How do you hold on to a surface that mixes oil with charge? This site on a ferredoxin from Herbaspirillum is mostly helical, with leucines, isoleucines and aromatic rings lying among arginines and glutamates. A binder has to cover the greasy groups while leaving the charged ones access to water or a polar partner.

The target sequence: MSTQTVSETRNVHQSSQQTSSSSSMTTCLQACQHCHEVCRKAAFGISPAAAQELAADDVRLLLECAELCQLSANWQLAGSQYCRQICGICAEVCRHCQARCNANDDMQECATVCQRCAESCEAMSSMS

The starting design, an 85-residue minibinder: GIDTEGLSKEQKEALAFVNDQKLMAKAFFKGQMRAFEIFKKKTKEKGGPDAKDILKHEEKIRKAAKKLHKEQMKAFEAEMEAIAN

Co-folded model of the target and the binder:
């Protein structure tokens, strides 16, 4: 019984006071959480010294992307009425991050994850 | 900056580990602040009837993040002092 429902509350259900998880939101939320983790690990590897082997601009972009994805996930979990806005901005940064990762053979996982996140965030941002 | 003179090898290794965690936390905080700046700038550029409310919401979240960062830095300092004593 997928009680998500009866098509009324479950579909809009995540008002700021409710915390139940929902399959309609799960894809974008999971993509943002995964993108955050992957970009964060890519920026630092195992230690701050490993991160310094990347170009400084790449590290900066990875961290910006990781933290925007974290904000997007947090606002989705909270049921924020501004989810579309943060997701739209998150998608833009993820697409820039994808492009830079695609240019680097060692960053292909990051490129794939950023692509999925950008697509999911754009879909979320386009919803009415 | 903890003075390491007179500390054992084990104390020095523990301090280095905690210091690495502190540096990573600082870098994540810088990333958070950059993410808030990007969000604020793009929200202003896009405009719209909700822009003021969205920026107000962002400010609340950003203040909470700064508060948590201060608490985290304080916890690192306390841990380093405990290791050195």
């Amino acid at each position: 019984m997928s009680t998500q429902t009866v098509s009324e509350t479950r579909n809009v259900h995540q008002s700021s006071q409710q915390t139940s998880s929902s399959s309609s939101m799960t894809t974008c939320l999971q993509a943002c959480q995964h993108c955050h983790e992957v970009c964060r690990k890519a920026a630092f590897g195992i230690s701050p010294a490993a991160a310094q082997e990347l170009a400084a601009d790449d590290v900066r972009l990875l961290l910006e992307c990781a933290e925007l994805c974290q904000l997007s996930a947090n606002w989705q979990l909270a049921g924020s009425q501004y989810c579309r806005q943060i997701c739209g901005i998150c998608a833009e940064v993820c697409r820039h991050c994808q492009a830079r990762c695609n240019a680097n053979d060692d960053m292909q996982e990051c490129a794939t994850v950023c692509q999925r996140c950008a697509e999911s965030c754009e879909a979320m941002s386009s919803m009415s | 900056g903890i003075d390491t003179e007179g500390l054992s090898k084990e104390q020095k290794e523990a301090l280095a580990f905690v210091n690495d965690q502190k540096l990573m936390a600082k870098a994540f905080f810088k990333g958070q602040m950059r993410a808030f700046e990007i969000f604020k700038k793009k929200t202003k550029e896009k405009g719209g009837p909700d822009a003021k409310d969205i920026l107000k919401h962002e400010e609340k979240i950003r203040k909470a993040a700064k508060k948590l960062h201060k608490e985290q830095m304080k916890a690192f300092e306390a841990e380093m002092e405990a290791i050195a004593n």

Every structure and outcome here is computed, and none has been checked at the bench. Each variant changes the binder and is compared with the running best, initially the starting design.

Q: The starting design has no reliable placement on the target, so its residues have no contacts to assign. What does I38M+D50I do, with one change in each of helices 1 and 2?

A: Predicted affinity is lower. A flexible methionine and a hydrophobic replacement for aspartate leave the placement uncertain, with no contacts to explain the drop.

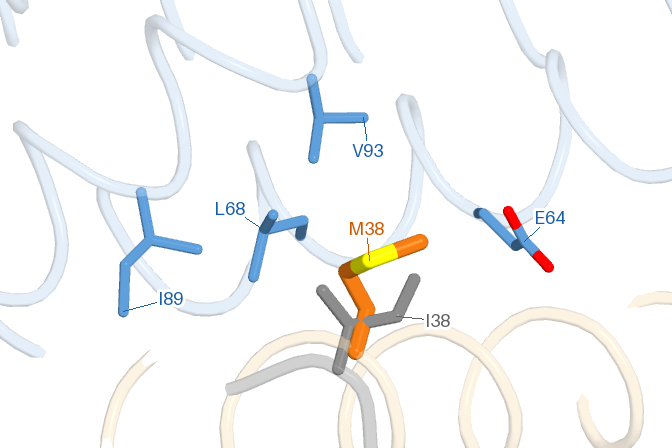
I38M with target Glu64, Leu68, Ile89 and Val93, showing the old side chain in gray, the new one in orange and target residues in blue. Dashes in these pictures mark polar contacts in a single prediction; the description keeps to bonds found in a majority of the models.

Q: What about F36E+F39Y, which turns one helix 1 phenylalanine into an acid and adds a hydroxyl to another?

A: The calculation disfavors it. Both positions become more polar, and the binder still has no dependable position.

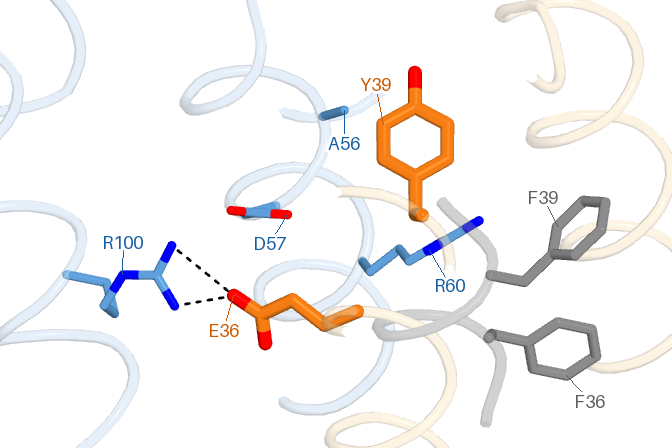
F36E+F39Y with target Ala56, Asp57, Arg60 and Arg100, the old binder overlaid on the new pose.

Q: I38E+H57F puts a negative charge on helix 1 and a nonpolar ring on helix 2. How does it fare?

A: The modelled interaction gets weaker. The structure is too uncertain to tie that to either change.

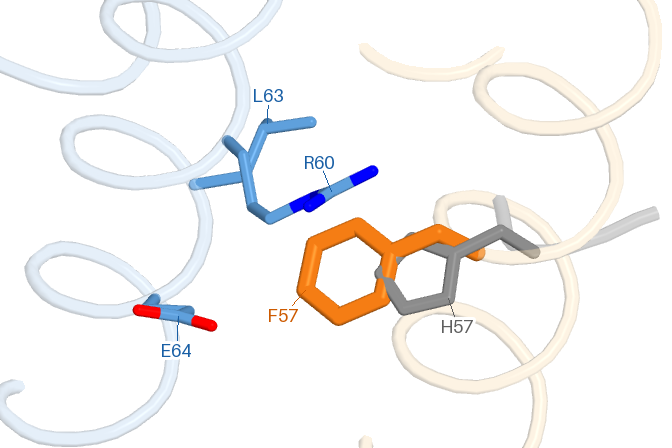
H57F with target Arg60, Leu63 and Glu64, the old binder overlaid on the new pose.

Q: What happens when R34Y+F36W removes a positive charge from helix 1 and adds aromatic bulk?

A: This variant is less likely to bind, by the model. Large rings offer more surface to bury, but no clear interface emerges.

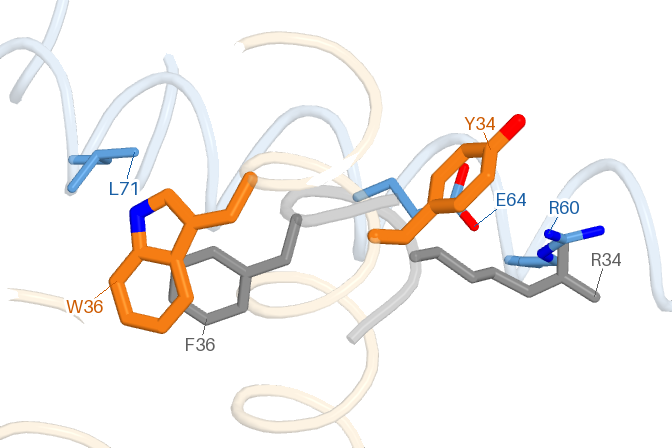
R34Y+F36W with target Arg60, Glu64 and Leu71.

Q: How about D50S, trading a helix 2 carboxylate for a small hydroxyl?

A: Predicted affinity falls. This single change suggests a preference for aspartate over serine, though the unresolved placement cannot show why.

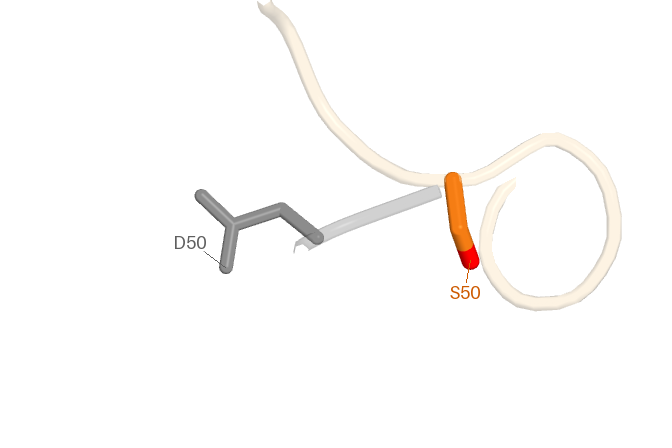
D50S, the old binder overlaid on the new pose, with no target residue near enough to draw.

Q: A35K+F39L lengthens one helix 1 side chain into a cation and takes the ring from another. What follows?

A: The pair is computed to be unfavorable. Where the binder sits remains an open question.

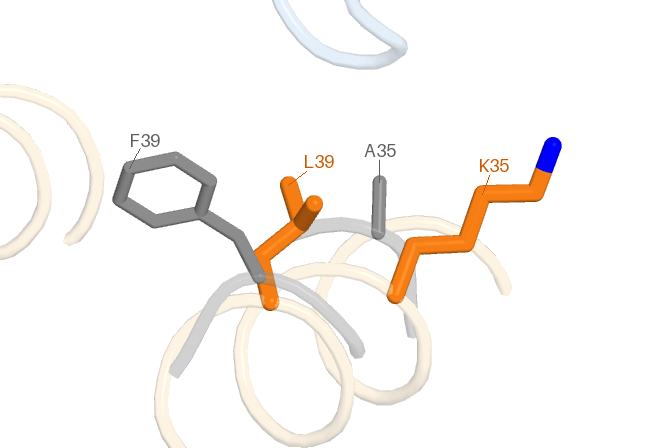
A35K+F39L, the old binder overlaid on the new pose, with no target residue within drawing range.

Q: What does R34E+F36A do, reversing a charge and cutting a ring back to a methyl group on helix 1?

A: It weakens the modelled interaction. There are no trustworthy contacts to separate the effects of charge and size.

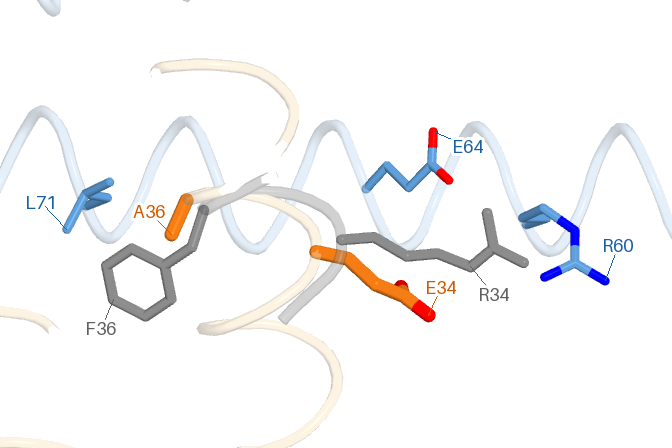
R34E+F36A with target Arg60, Glu64 and Leu71.

Q: And F39A+H57Q, which removes a ring from each helix?

A: The model rates binding as less likely. Glutamine keeps some of histidine's capacity for hydrogen bonding, but no partner can be identified reliably.

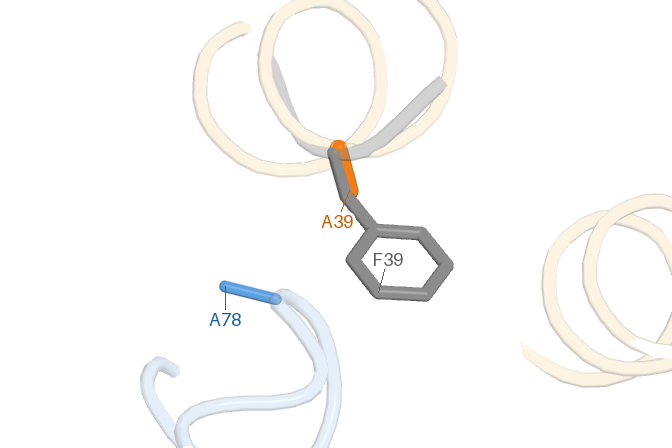
F39A with target Ala78, the old binder overlaid on the new pose.

Q: What does F39A do by itself?

A: It is disfavored too. Removing this ring does not settle the binder on the target, and the starting design remains the running best.

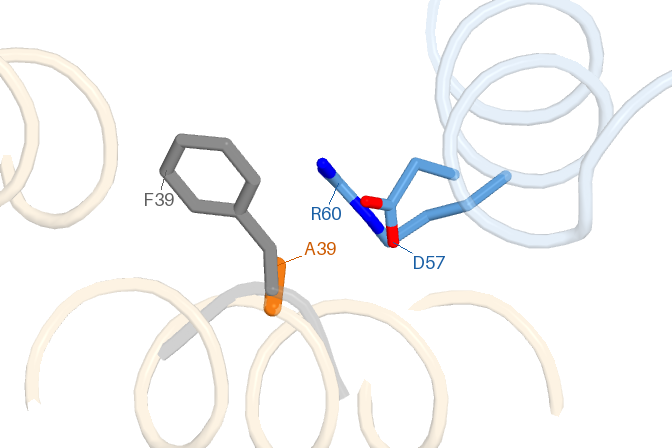
F39A with target Asp57 and Arg60, the old binder overlaid on the new pose.

Q: F28S replaces a phenylalanine earlier in helix 1 with a small polar residue. What is the effect?

A: Predicted affinity is far higher, and this becomes the running best. The binder now has a well-defined position, with its Ser28 hydrogen bonding to target Arg40. Serine plausibly suits this charged spot, where a bulky nonpolar ring may have kept the whole helix from seating.

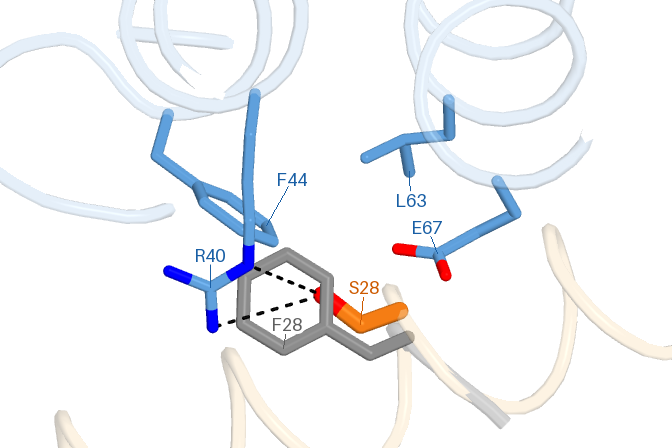
F28S with target Arg40, Phe44, Leu63 and Glu67.

Q: With Ser28 in place, binder Ala35 rests against target Glu67 and Leu68, and binder Phe36 against target Leu71. How does A35M+F36I compare?

A: The modelled interaction gets much weaker, and the defined placement is lost. Methionine may crowd a close approach between helices, or isoleucine may cover the leucine less well than a ring does. The pair cannot tell us which.

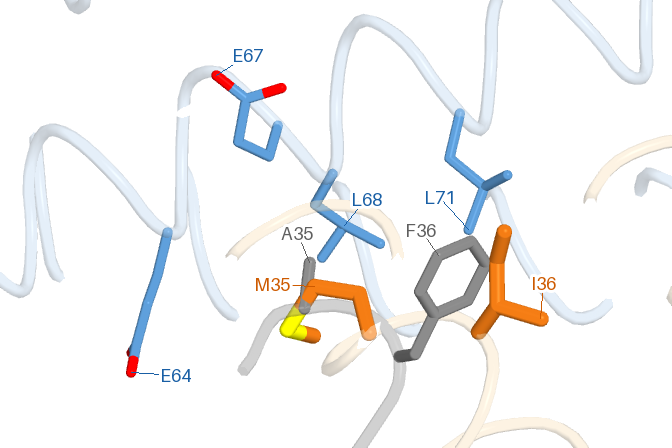
A35M+F36I with target Glu64, Glu67, Leu68 and Leu71.

Q: Binder Phe39 touches target Trp75, Ile86 and Ile89, while binder Lys42 lies along Ile89 and forms a salt bridge with target Glu92. What comes of F39M+K42Y?

A: The calculation strongly disfavors it and no longer places the binder with certainty. Tyrosine cannot replace lysine's charge pairing, a plausible cost, although the methionine may contribute.

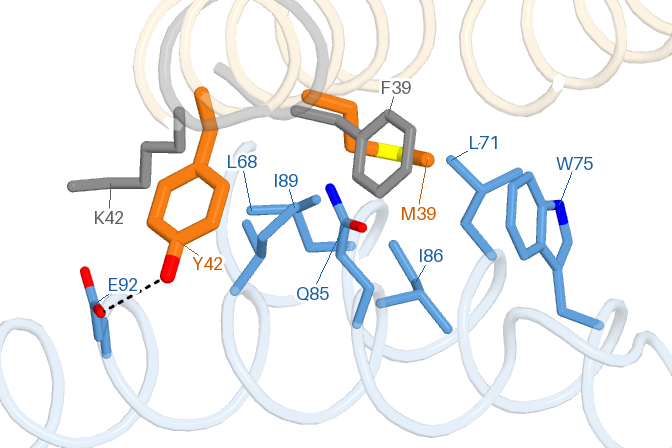
F39M+K42Y with target residues including Trp75, Ile86, Ile89 and Glu92.

Q: Glu58, on binder helix 2, makes no lasting contact with the target. What does E58Y do?

A: Predicted affinity drops sharply, and the binding position becomes unclear. The contacts do not explain this. One possibility is that tyrosine is too bulky for the space near target Trp75.

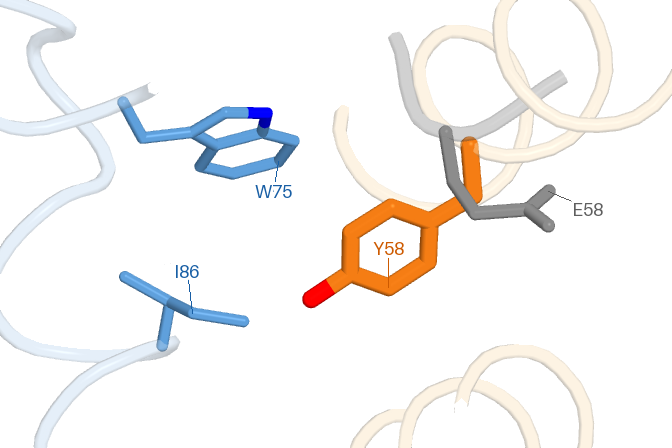
E58Y with target Trp75 and Ile86.

Q: Binder Arg34 touches two target residues, forming a salt bridge with Glu64 while sitting close to the like charge of Arg60. Which way does R34E tip the balance?

A: The variant is far less likely to bind, by the model, and has no settled orientation. Glutamate could in principle pair with Arg60, but turning attraction to Glu64 into repulsion probably costs more. The shorter side chain may also give up packing.

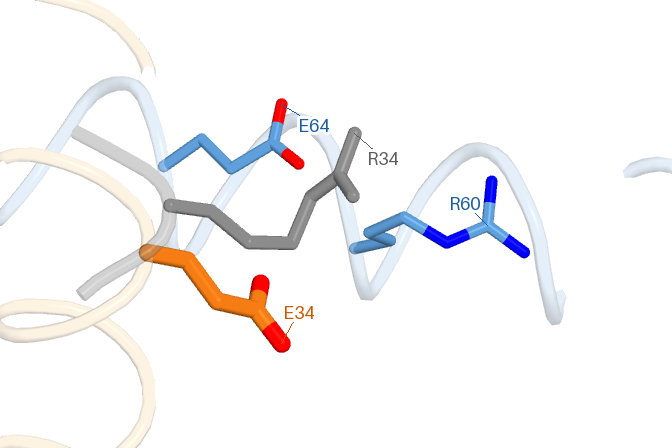
R34E with target Arg60 and Glu64.

Q: On helix 2, binder Glu58 has no consistent partner, and Ile61 leans on target Trp75. What happens with E58L+I61D?

A: The modelled interaction gets much stronger, and both changes join the running best. Leu58 now sits against Trp75, and Asp61 hydrogen bonds to it. Binder Phe39 leaves that ring and gains contacts with target Leu68, Leu71 and Cys90. The pair seems to match tryptophan's two features, a greasy face and an NH donor, but neither change can be credited alone.

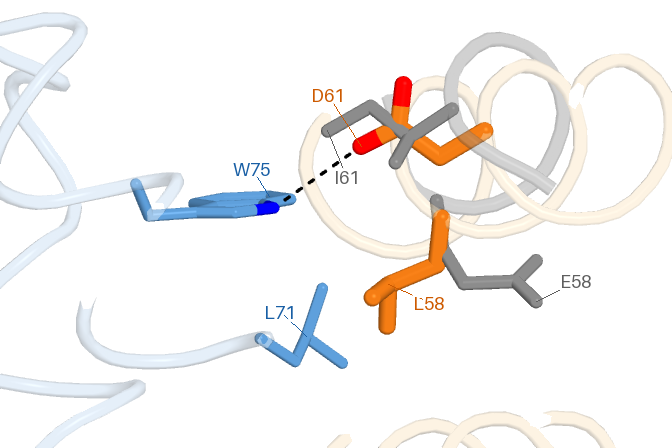
E58L+I61D with target Leu71 and Trp75.

Q: Binder Asp50 touches Tyr82 in a target loop and hydrogen bonds to target Gln85. Binder Ile54 contacts both, along with Trp75. How does D50N+I54S fare?

A: It is computed to be highly unfavorable, leaving the binder's position in doubt. Serine probably removes useful hydrophobic cover, and neutral asparagine may be a poorer partner for the glutamine.

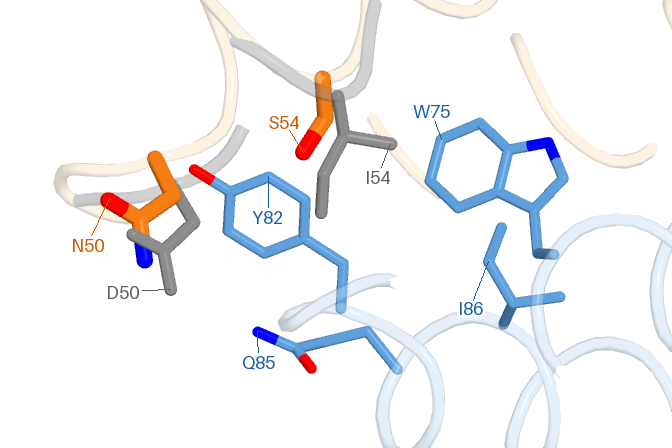
D50N+I54S with target Trp75, Tyr82, Gln85 and Ile86, the variant overlaid on the earlier design's pose.

Q: Binder Ile38 meets target Leu68 and Val93, and binder Phe39 nestles among target Leu68, Leu71, Ile86, Ile89 and Cys90. What does I38W+F39M do?

A: Predicted affinity is about the same, so the running best stands. Trp38 keeps the same partners and Met39 keeps all but Cys90, while binder Lys46 loses touch with Ile89. This hydrophobic patch appears to accept different shapes. That casts suspicion on K42Y in the earlier F39M+K42Y variant, though the surrounding design differs.

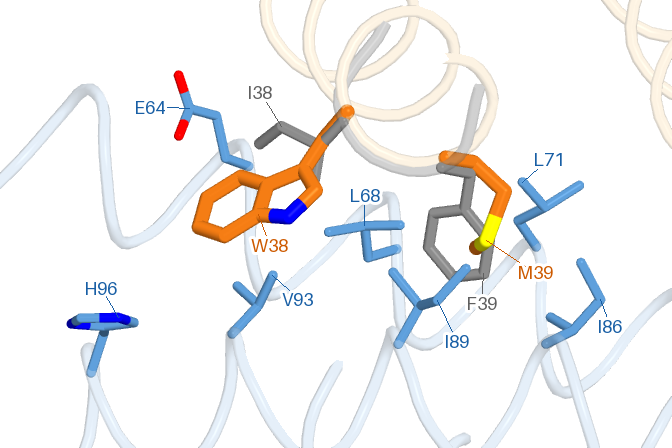
I38W+F39M with target residues including Leu68, Leu71, Ile86, Ile89 and Val93.

Q: Binder Lys46, on helix 1, contacts target Ile89 and pairs with Glu92, while binder His57 lies against target Trp75. What about K46R+H57Q?

A: The modelled interaction is essentially unchanged, and neither change is kept. Arg46 preserves the Ile89 contact and the salt bridge, and also touches target Gly88 and hydrogen bonds to its backbone. Gln57 stays on Trp75, and binder Lys42 adds packing against Glu92. The replacements seem to do much the same jobs, with no net gain from the extra contacts.

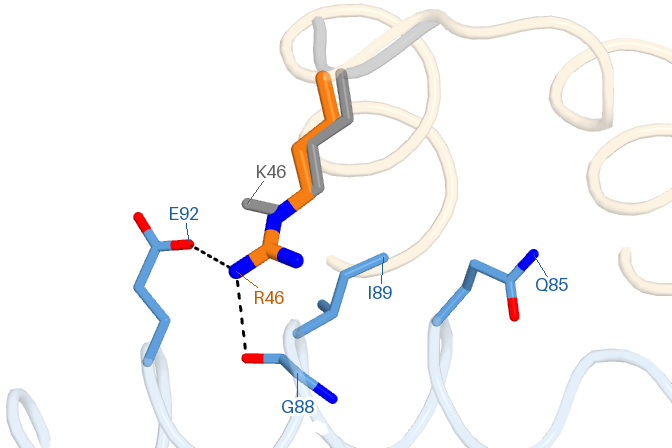
K46R with target Gln85, Gly88, Ile89 and Glu92.

Q: Binder Phe39 sits in the target's leucine and isoleucine patch, and binder Leu58 touches target Trp75. What happens when F39A+L58V shrinks both?

A: The calculation favors it, making it the running best. Val58 still contacts Trp75, Ala39 only grazes target Leu71, Ile86 and Ile89, and binder Lys42 gains packing against Glu92. These contacts do not readily explain the gain. Smaller side chains may let the helices seat more comfortably, but F39A alone is disfavored in the starting design. Either its effect depends on the other changes or valine supplies the benefit.

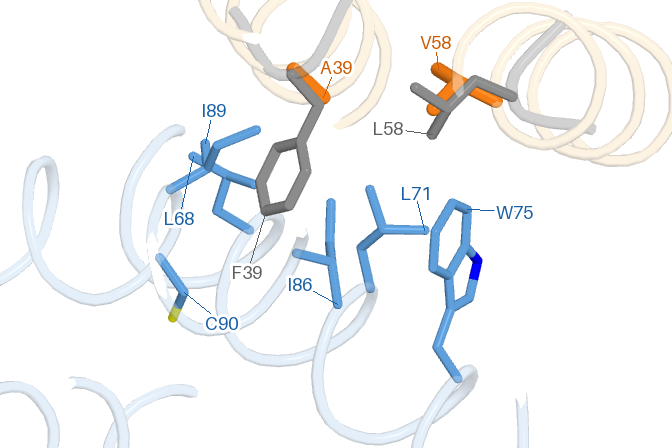
F39A+L58V with target Leu68, Leu71, Trp75, Ile86, Ile89 and Cys90.

That variant is the best overall. It differs from the start by F28S+F39A+E58V+I61D, with a confidently modelled interface and far higher predicted affinity.

Its sequence: GIDTEGLSKEQKEALAFVNDQKLMAKASFKGQMRAFEIAKKKTKEKGGPDAKDILKHVEKDRKAAKKLHKEQMKAFEAEMEAIAN

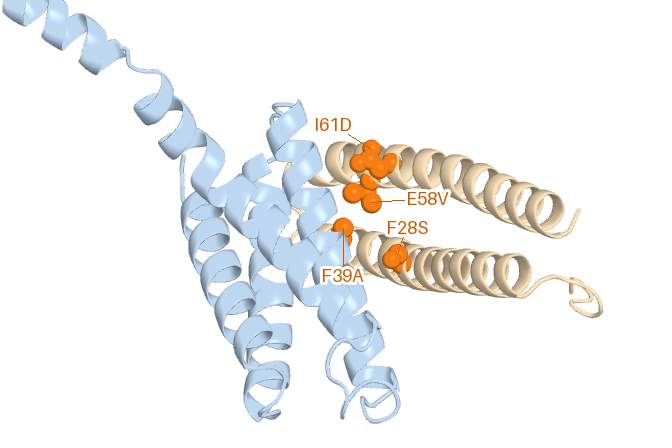
The whole final complex, with the target in pale blue, the binder in pale orange and side chains that differ from the start as orange spheres.

Along binder helix 1, the predictions favor polar contacts on either side of a hydrophobic middle. The clearest preference is for small, polar Ser28, which hydrogen bonds to target Arg40 while binder Met24 and Ala27 cover target Phe44. Binder Arg34 lies against target Glu64, and binder Ala35, Phe36 and Ile38 cover target Leu68 and Leu71. Position 39 needs no ring in the final context. Positive side chains at 42 and 46 pair with target Glu92, and either lysine or arginine appears to serve at 46.

On helix 2, the predictions favor surrounding target Trp75 with Ile54, His57, a modest aliphatic residue at 58 and a hydrogen bond acceptor at 61. Binder Asp50 and Asp53 add hydrogen bonds to target Gln85 and Tyr82, respectively.

The calculations argue against phenylalanine at binder position 28, glutamate at 34 and tyrosine at 58. Paired changes also warn, less specifically, against enlarging Ala35, replacing Phe36, removing the charge at 42 or 50, and making Ile54 small and polar.